Scientist: The target is a PqqD family protein from Lactobacillales, with this sequence: MFELLLDTEFLTFSDQAVLVKEGYIFEINETGEEIIRMIIKGNDIDDIKLYLFEKFNVVDKHELDNDVDNFVEFLLKNELARRVL

The starting design is a 66-residue minibinder: SYVEVEGEVSIDDLIEELYESDDEELKEIYRDIQEARRQSKDPKEISRLIVIYLFEIRRLQRQKEQ

A model of the two together, with the target as the first chain:
């Protein structure tokens, strides 16, 4: 399970979402925005994958699962999020 | 690709680009950002302001490309 670090800011506008950390702004798409919202609500990665699969009428589940995994690794690598028990 | 990081922006690089600009509107944005950074005690308010200016900077740059 994951959580955003305290100094990671999640900012949303009408058609744009960003994460801000230590002098960097990371722009993310609508699907990335949903992943962040679900992390904040305490959902684990399997729940996130299932939700996105259904919400976005995903054709290629393997590609979605891989994209979600890569996005989480991006969050960890840039210290935007951390693993929790 | 279903999940995308559409851009990564260094705030320092953005501010340097504003400082070097000949555009008076971008120069004013630079001054506003620097003043807010000097005066603000709330890092979240500074971050929100910088993001708002980032979107304004992009809008201005698109106008010049047209």
């Amino acid at each position: 399970m994951f959580e955003l670090l305290l100094d990671t800011e999640f900012l949303t506008f009408s058609d744009q979402a960003v994460l801000v950390k230590e002098g960097y702004i990371f722009e993310i798409n609508e699907t990335g925005e949903e992943i962040i919202r679900m992390i904040i609500k305490g959902n684990d990665i399997d729940d996130i994958k299932l939700y996105l699969f259904e919400k976005f009428n995903v054709v290629d589940k393997h590609e979605l699962d891989n994209d979600v995994d890569n996005f989480v690794e991006f969050l960890l690598k840039n210290e935007l999020a951390r693993r929790v028990l | 690709s279903y999940v995308e990081v559409e851009g990564e922006v260094s705030i320092d690089d953005l501010i340097e680009e504003l400082y070097e600009s000949d555009d008076e509107e971008l120069k004013e944005i630079y001054r506003d950002i620097q003043e807010a950074r000097r005066q603000s005690k709330d890092p979240k308010e500074i971050s929100r302001l910088i993001v708002i200016y980032l979107f304004e900077i992009r809008r201005l740059q698109r106008q010049k490309e047209q």

Where do they meet?

Colleague: The binder's opening loop lies against target helices carrying T31, I35, D67, F71 and F74. Its strand pairs with the target strand at I25 and E27, and its third helix covers target L11, F13 and V18. The structures and every effect on binding are computed, not measured, and reflect how a prediction model judges the interface.

Scientist: What do E8I and P43H do?

Colleague: The modelled interface improves, and this mutant becomes the reference for further substitutions. In the binder's strand, E8 lies against target Y24 and F26, whereas I8 touches F26 and F74. A hydrophobic side chain plausibly suits those rings better. Position 43, in the third helix, has no steady contact either way, though it may still contribute.

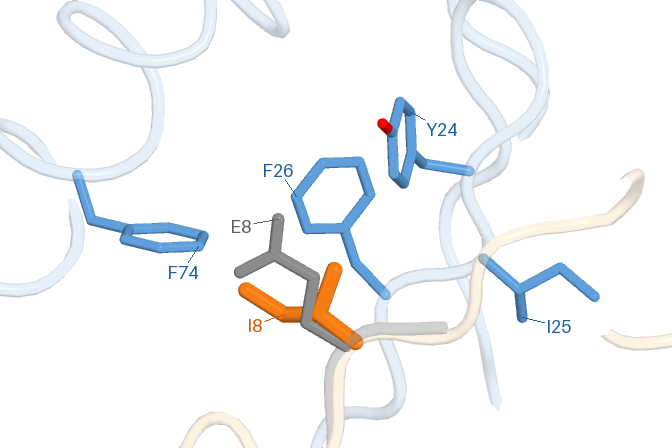
E8I beside target Y24, F26 and F74, with the old side chain gray, the new one orange and target residues blue. Each close-up shows one of several predicted models, with close polar atoms joined by dashes; the description keeps to bonds found in a majority of the models.

Scientist: And S1N, G7R and R58K?

Colleague: They improve the modelled interface, and all join the reference. Strand residue R7 keeps glycine's backbone pairing with target E27 and adds packing and a salt bridge. That may compensate for the third helix, where K58 loses arginine's bridge to E27. At the binder's tip, N1 gives up a backbone hydrogen bond to target E63.

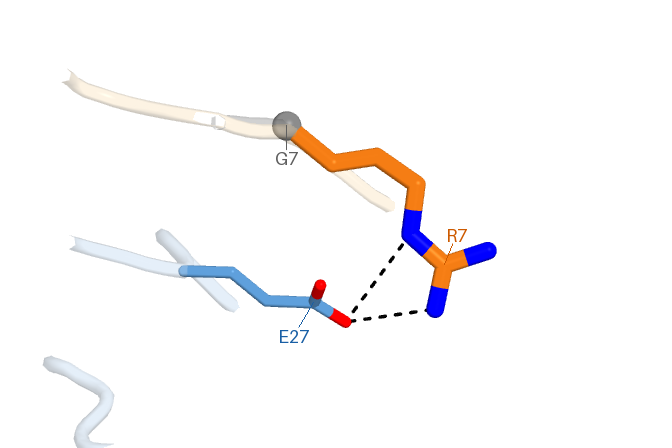
G7R beside target E27.

Scientist: What about Y2N, E6P and F55L?

Colleague: The modelled interface deteriorates. In the loop, N2 loses tyrosine's packing against target V58, E63 and L64. In the strand, P6 reaches target F26, F71 and F74 but loses backbone pairing with E27, perhaps because proline has no amide hydrogen. In the third helix, L55 keeps target F13 and V18 but drops Q16 and I25.

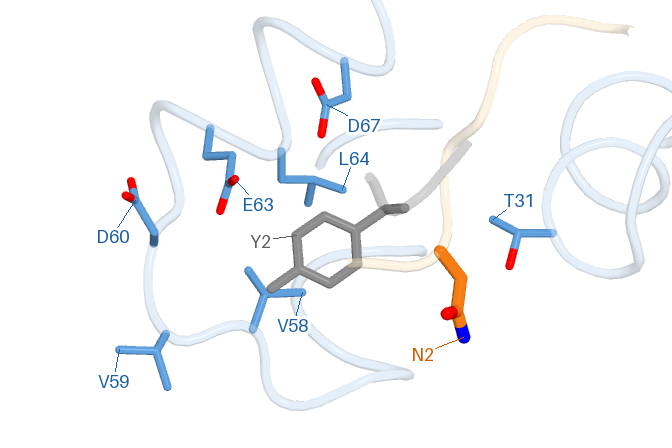
Y2N with target V58, E63, L64 and D67.

Scientist: How do S10K, I52Y and F55L fare?

Colleague: Together they make the modelled interface deteriorate. Strand residue K10 touches target Y24 as serine does. In the third helix, Y52 only grazes target F13, where isoleucine packs, and L55 loses target V18 and I25. Poorer coverage of this hydrophobic face is a possible cause.

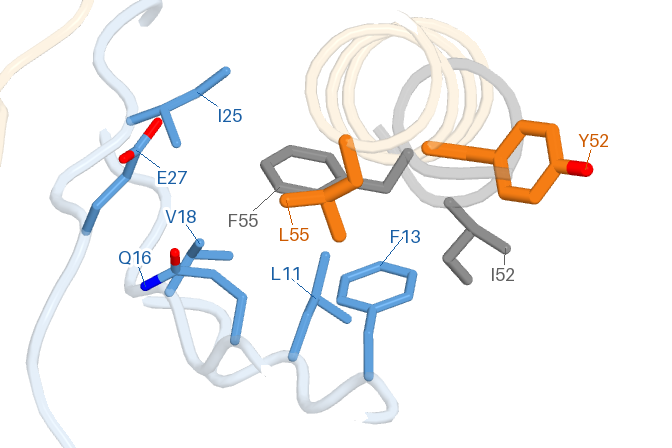
F55L and I52Y near target F13, Q16, V18 and I25.

Scientist: What happens with V3S and E6P?

Colleague: The modelled interface deteriorates sharply. Loop residue V3 nestles among target T31, I35, D67 and F71, while the smaller, polar serine keeps only T31. P6 again loses its pairing with target E27, and binder E4 loses its backbone bonds to target N29, suggesting that the whole segment loosens.

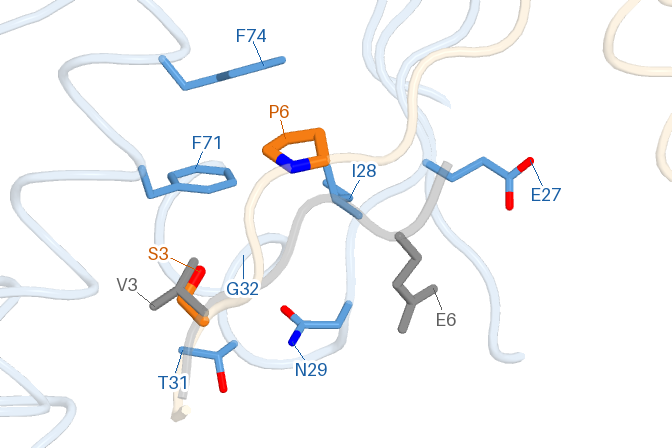
V3S and E6P with target E27, N29, T31 and F71.

Scientist: And V3E with E6P and H43P?

Colleague: Here too the modelled interface deteriorates greatly. Binder E3 gives up valine's packing and merely brushes target D67; a carboxylate seems ill suited to a greasy patch bordered by an acid. P6 lacks the backbone bond to target E27, and position 43 makes no lasting contact as either residue.

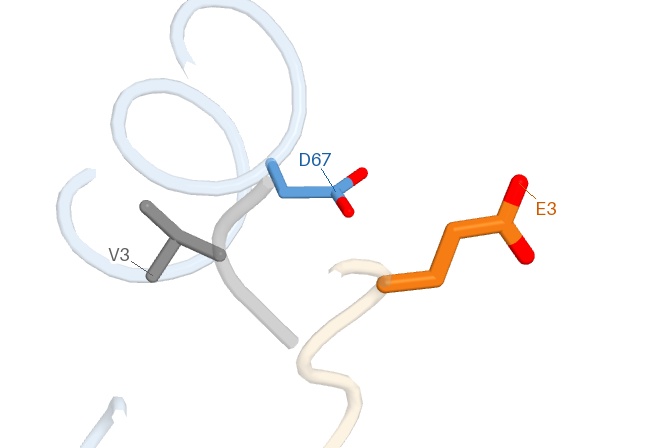
V3E near target D67, with the old binder laid onto the new pose.

Scientist: What comes of Y2N, E6P and I8V?

Colleague: A large deterioration of the modelled interface. N2 sheds tyrosine's packing, P6 loses its strand pairing, and binder V3 leaves target I35 and F71. V8 keeps target F26 and F74 and adds Y24, so its own contacts don't explain the size of the drop.

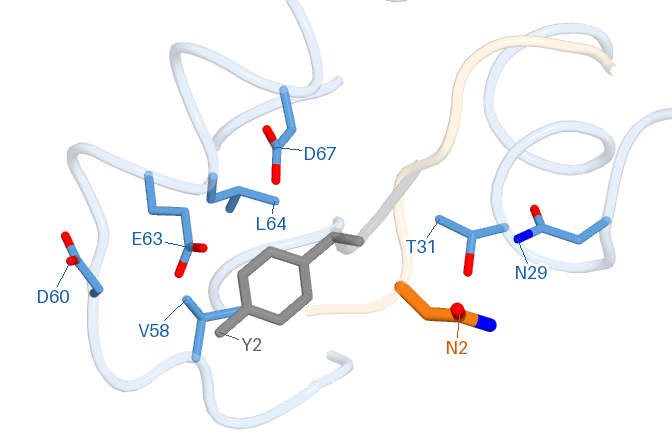
Y2N among target N29, T31, V58, E63 and L64.

Scientist: How about K41R, F55L and K58A?

Colleague: The modelled interface deteriorates markedly. L55 retains only target F13, and A58 loses lysine's faint touch on target E27. Loop position 41 has no steady contact before or after. Shrinking two neighbouring side chains on the helix probably leaves the target's sheet less well covered.

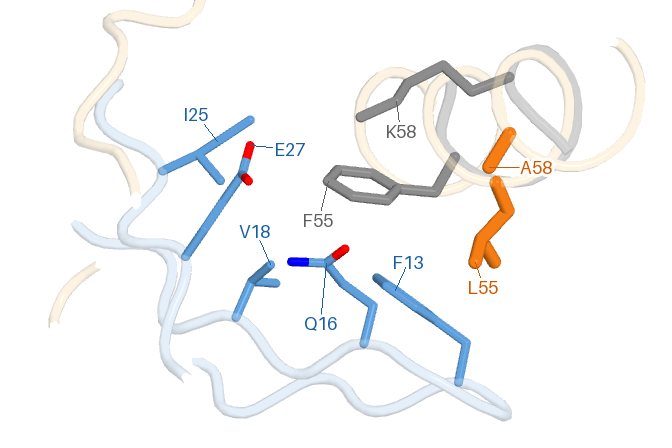
F55L and K58A with target F13, V18, I25 and E27.

Scientist: What does pairing Y2N with V3E do?

Colleague: It makes the modelled interface deteriorate. The loop rearranges: N2 leaves tyrosine's site for target N70, F71 and F74. E3 makes a backbone hydrogen bond to target N29, but loses valine's packing and sits near target D67, where the like charges may repel.

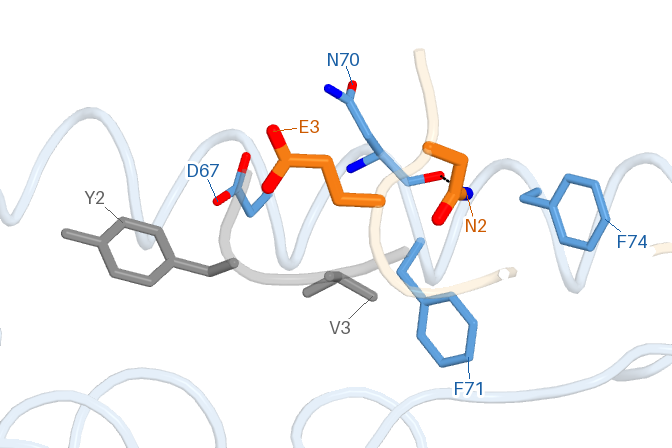
Y2N and V3E with target D67, N70, F71 and F74, the old binder superimposed on the new pose.

Scientist: And E6R with I11D?

Colleague: The modelled interface deteriorates steeply. R6 stays paired with target E27 but loses the hydrogen bond to Q16 and contact with I28. In the first helix, D11 keeps its backbone bond to target G23 but loses I25, as do binder V9 and F55. A charge may disrupt that hydrophobic cluster, though neither substitution is tested alone.

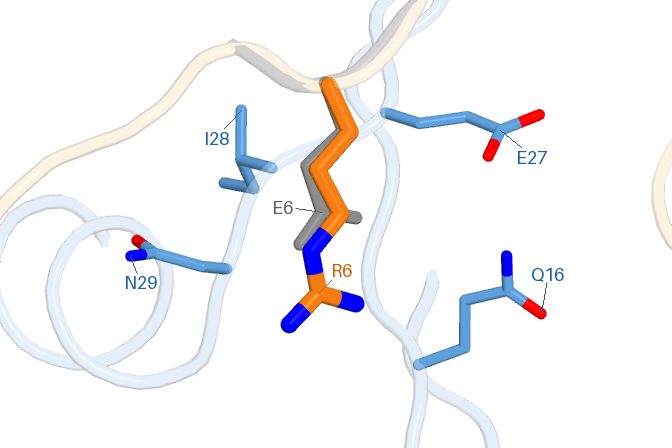
E6R beside target Q16, E27, I28 and N29.

Scientist: What is the effect of V5A and R62N?

Colleague: The modelled interface deteriorates severely. In the loop, A5 still touches target F71 and F74, though alanine offers the rings less surface than valine. In the third helix, N62 loses arginine's salt bridge to target D15. Either change could matter.

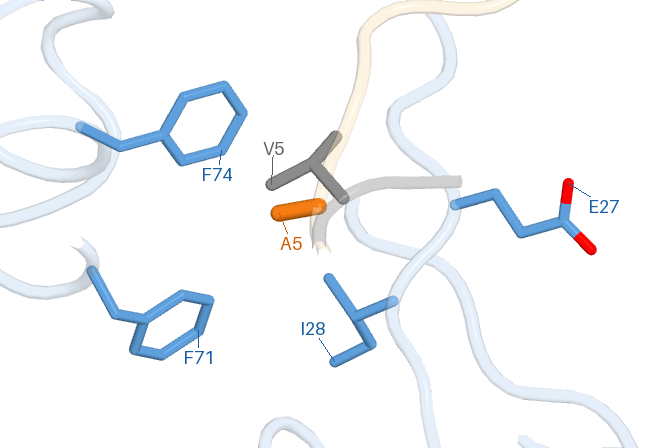
V5A near target I28, F71 and F74.

Scientist: What about V9S, S10K, S47R and I52Y?

Colleague: The modelled interface improves, and this mutant is the new reference. In the third helix, S47 has no steady partner, whereas R47 forms a salt bridge with target E9, lies against V20 and hydrogen-bonds to the backbone of E22. Strand residue S9 loses packing with target I25 but keeps the backbone pairing. K10 and Y52 maintain contact with target Y24 and F13, respectively. The arginine's reach is an attractive explanation, but no mutant isolates it.

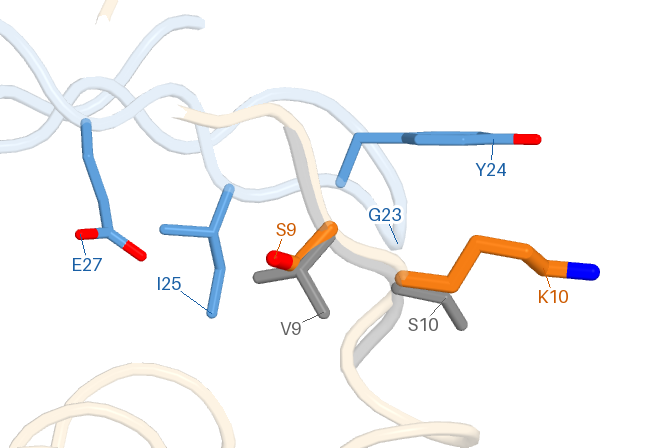
V9S and S10K with target G23, Y24 and I25.

Scientist: How do Y2W, E4P, R7K and I11N turn out?

Colleague: The modelled interface deteriorates drastically. In the reference, these positions make backbone hydrogen bonds along the target, including to N29, E27 and G23. The mutant cannot be placed reliably, so there are no new contacts from which to identify a cause.

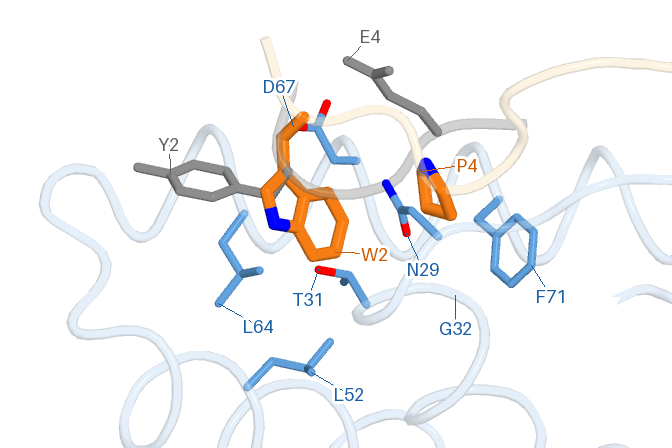
Y2W and E4P with target N29, T31, L64 and D67.

Scientist: And Y2N with E6P?

Colleague: That pair makes the modelled interface deteriorate. N2 keeps only a backbone bond to target N29, while P6 trades hydrogen bonds to target Q16 and E27 for aromatic contacts. Binder E4 also loses target N29, and V5 loses F71. Proline's new packing apparently fails to offset these losses.

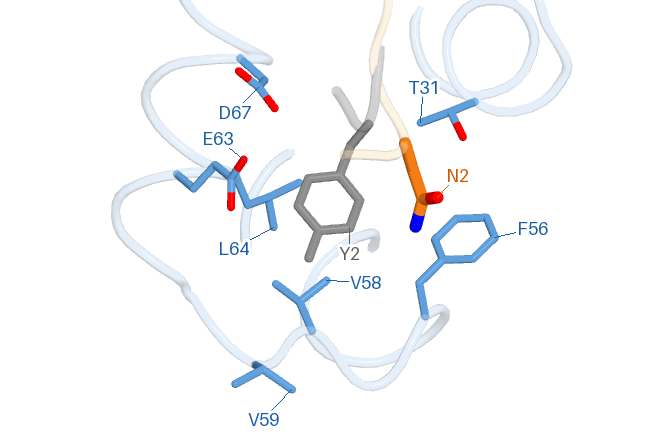
Y2N near target T31, V58, E63 and L64.

Scientist: What follows from K10Q, I11V, Y52M and F55K?

Colleague: The modelled interface deteriorates heavily, and the binder shifts position. Q10 loses target Y24, V11 scarcely reaches target I25, and neither M52 nor K55 holds a steady contact. Putting lysine where phenylalanine covers a largely hydrophobic surface may contribute, but the shift obscures individual effects.

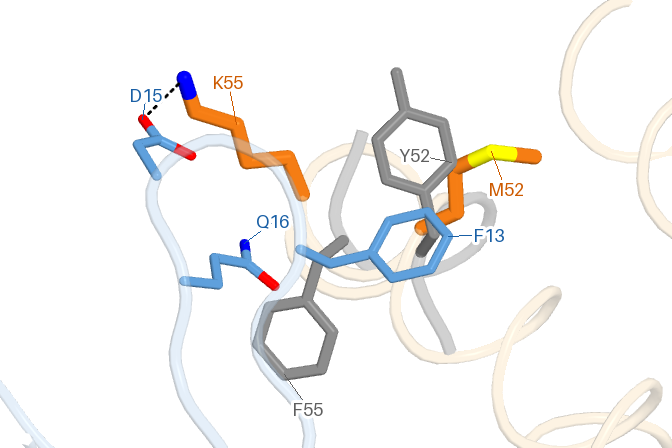
F55K and Y52M with target F13, D15 and Q16, the old binder overlaid on the new pose.

Scientist: What about K44R and F55L?

Colleague: The modelled interface deteriorates. In the third helix, R44 turns lysine's marginal contacts into a hydrogen bond to the backbone of target L6 and packing against E9. However, L55 loses target Q16 and I25, and binder R62 loses its bridge to D15. Every mutant containing F55L falls behind, which suggests that the broad ring matters, although other substitutions always accompany it.

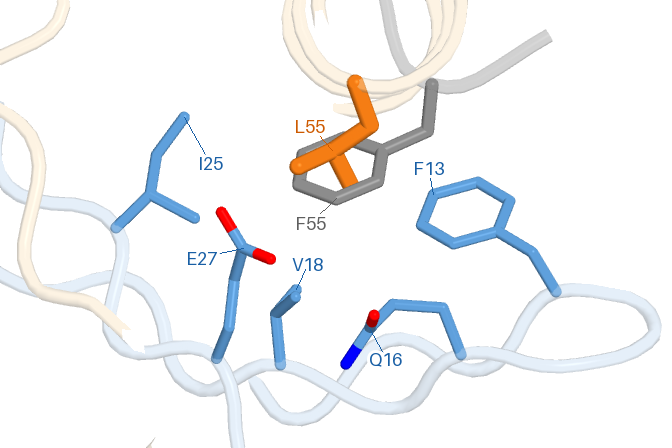
F55L with target F13, Q16, V18, I25 and E27.

Scientist: Which design is best overall?

Colleague: The reference carrying S1N, G7R, E8I, V9S, S10K, P43H, S47R, I52Y and R58K. Its modelled interface is confidently predicted and greatly improved over the start. Its sequence is: NYVEVERISKIDDLIEELYESDDEELKEIYRDIQEARRQSKDHKEIRRLIVYYLFEIKRLQRQKEQ

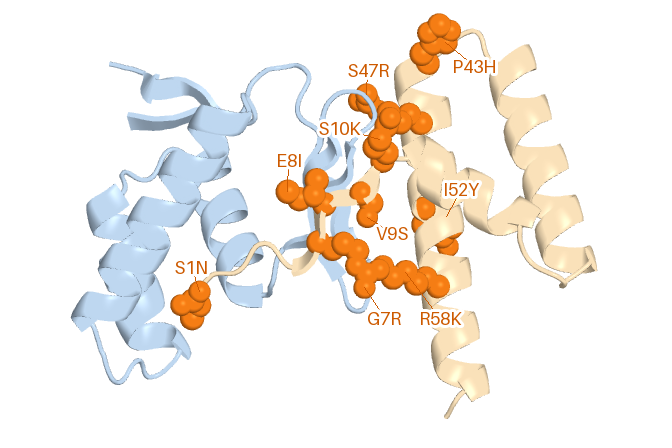
The whole final complex, with the target pale blue, the binder pale orange and side chains that differ from the start as orange spheres.

Scientist: So what does this target want from a binder?

Colleague: The predictions favor a paired strand with hydrophobic packing on either side. The binder's backbone at positions 4, 6, 7, 9 and 11 bonds to target N29, E27, I25 and G23. In the loop, they favor tyrosine at 2 against target V58 and L64, and valines at 3 and 5 against the patch formed by I35, F71 and F74. Isoleucine suits position 8, beside target F26, and position 11, beside I25.

On the third helix, they favor V51 and an aromatic F55 over the target's sheet, with basic residues around them: R47 and R48 toward target E9, K58 toward E27, and R62 toward D15. They disfavor proline at 6, asparagine at 2, polar or acidic residues at 3 and 11, and leucine or lysine at 55. Because the substitutions come in groups, each preference remains an inference.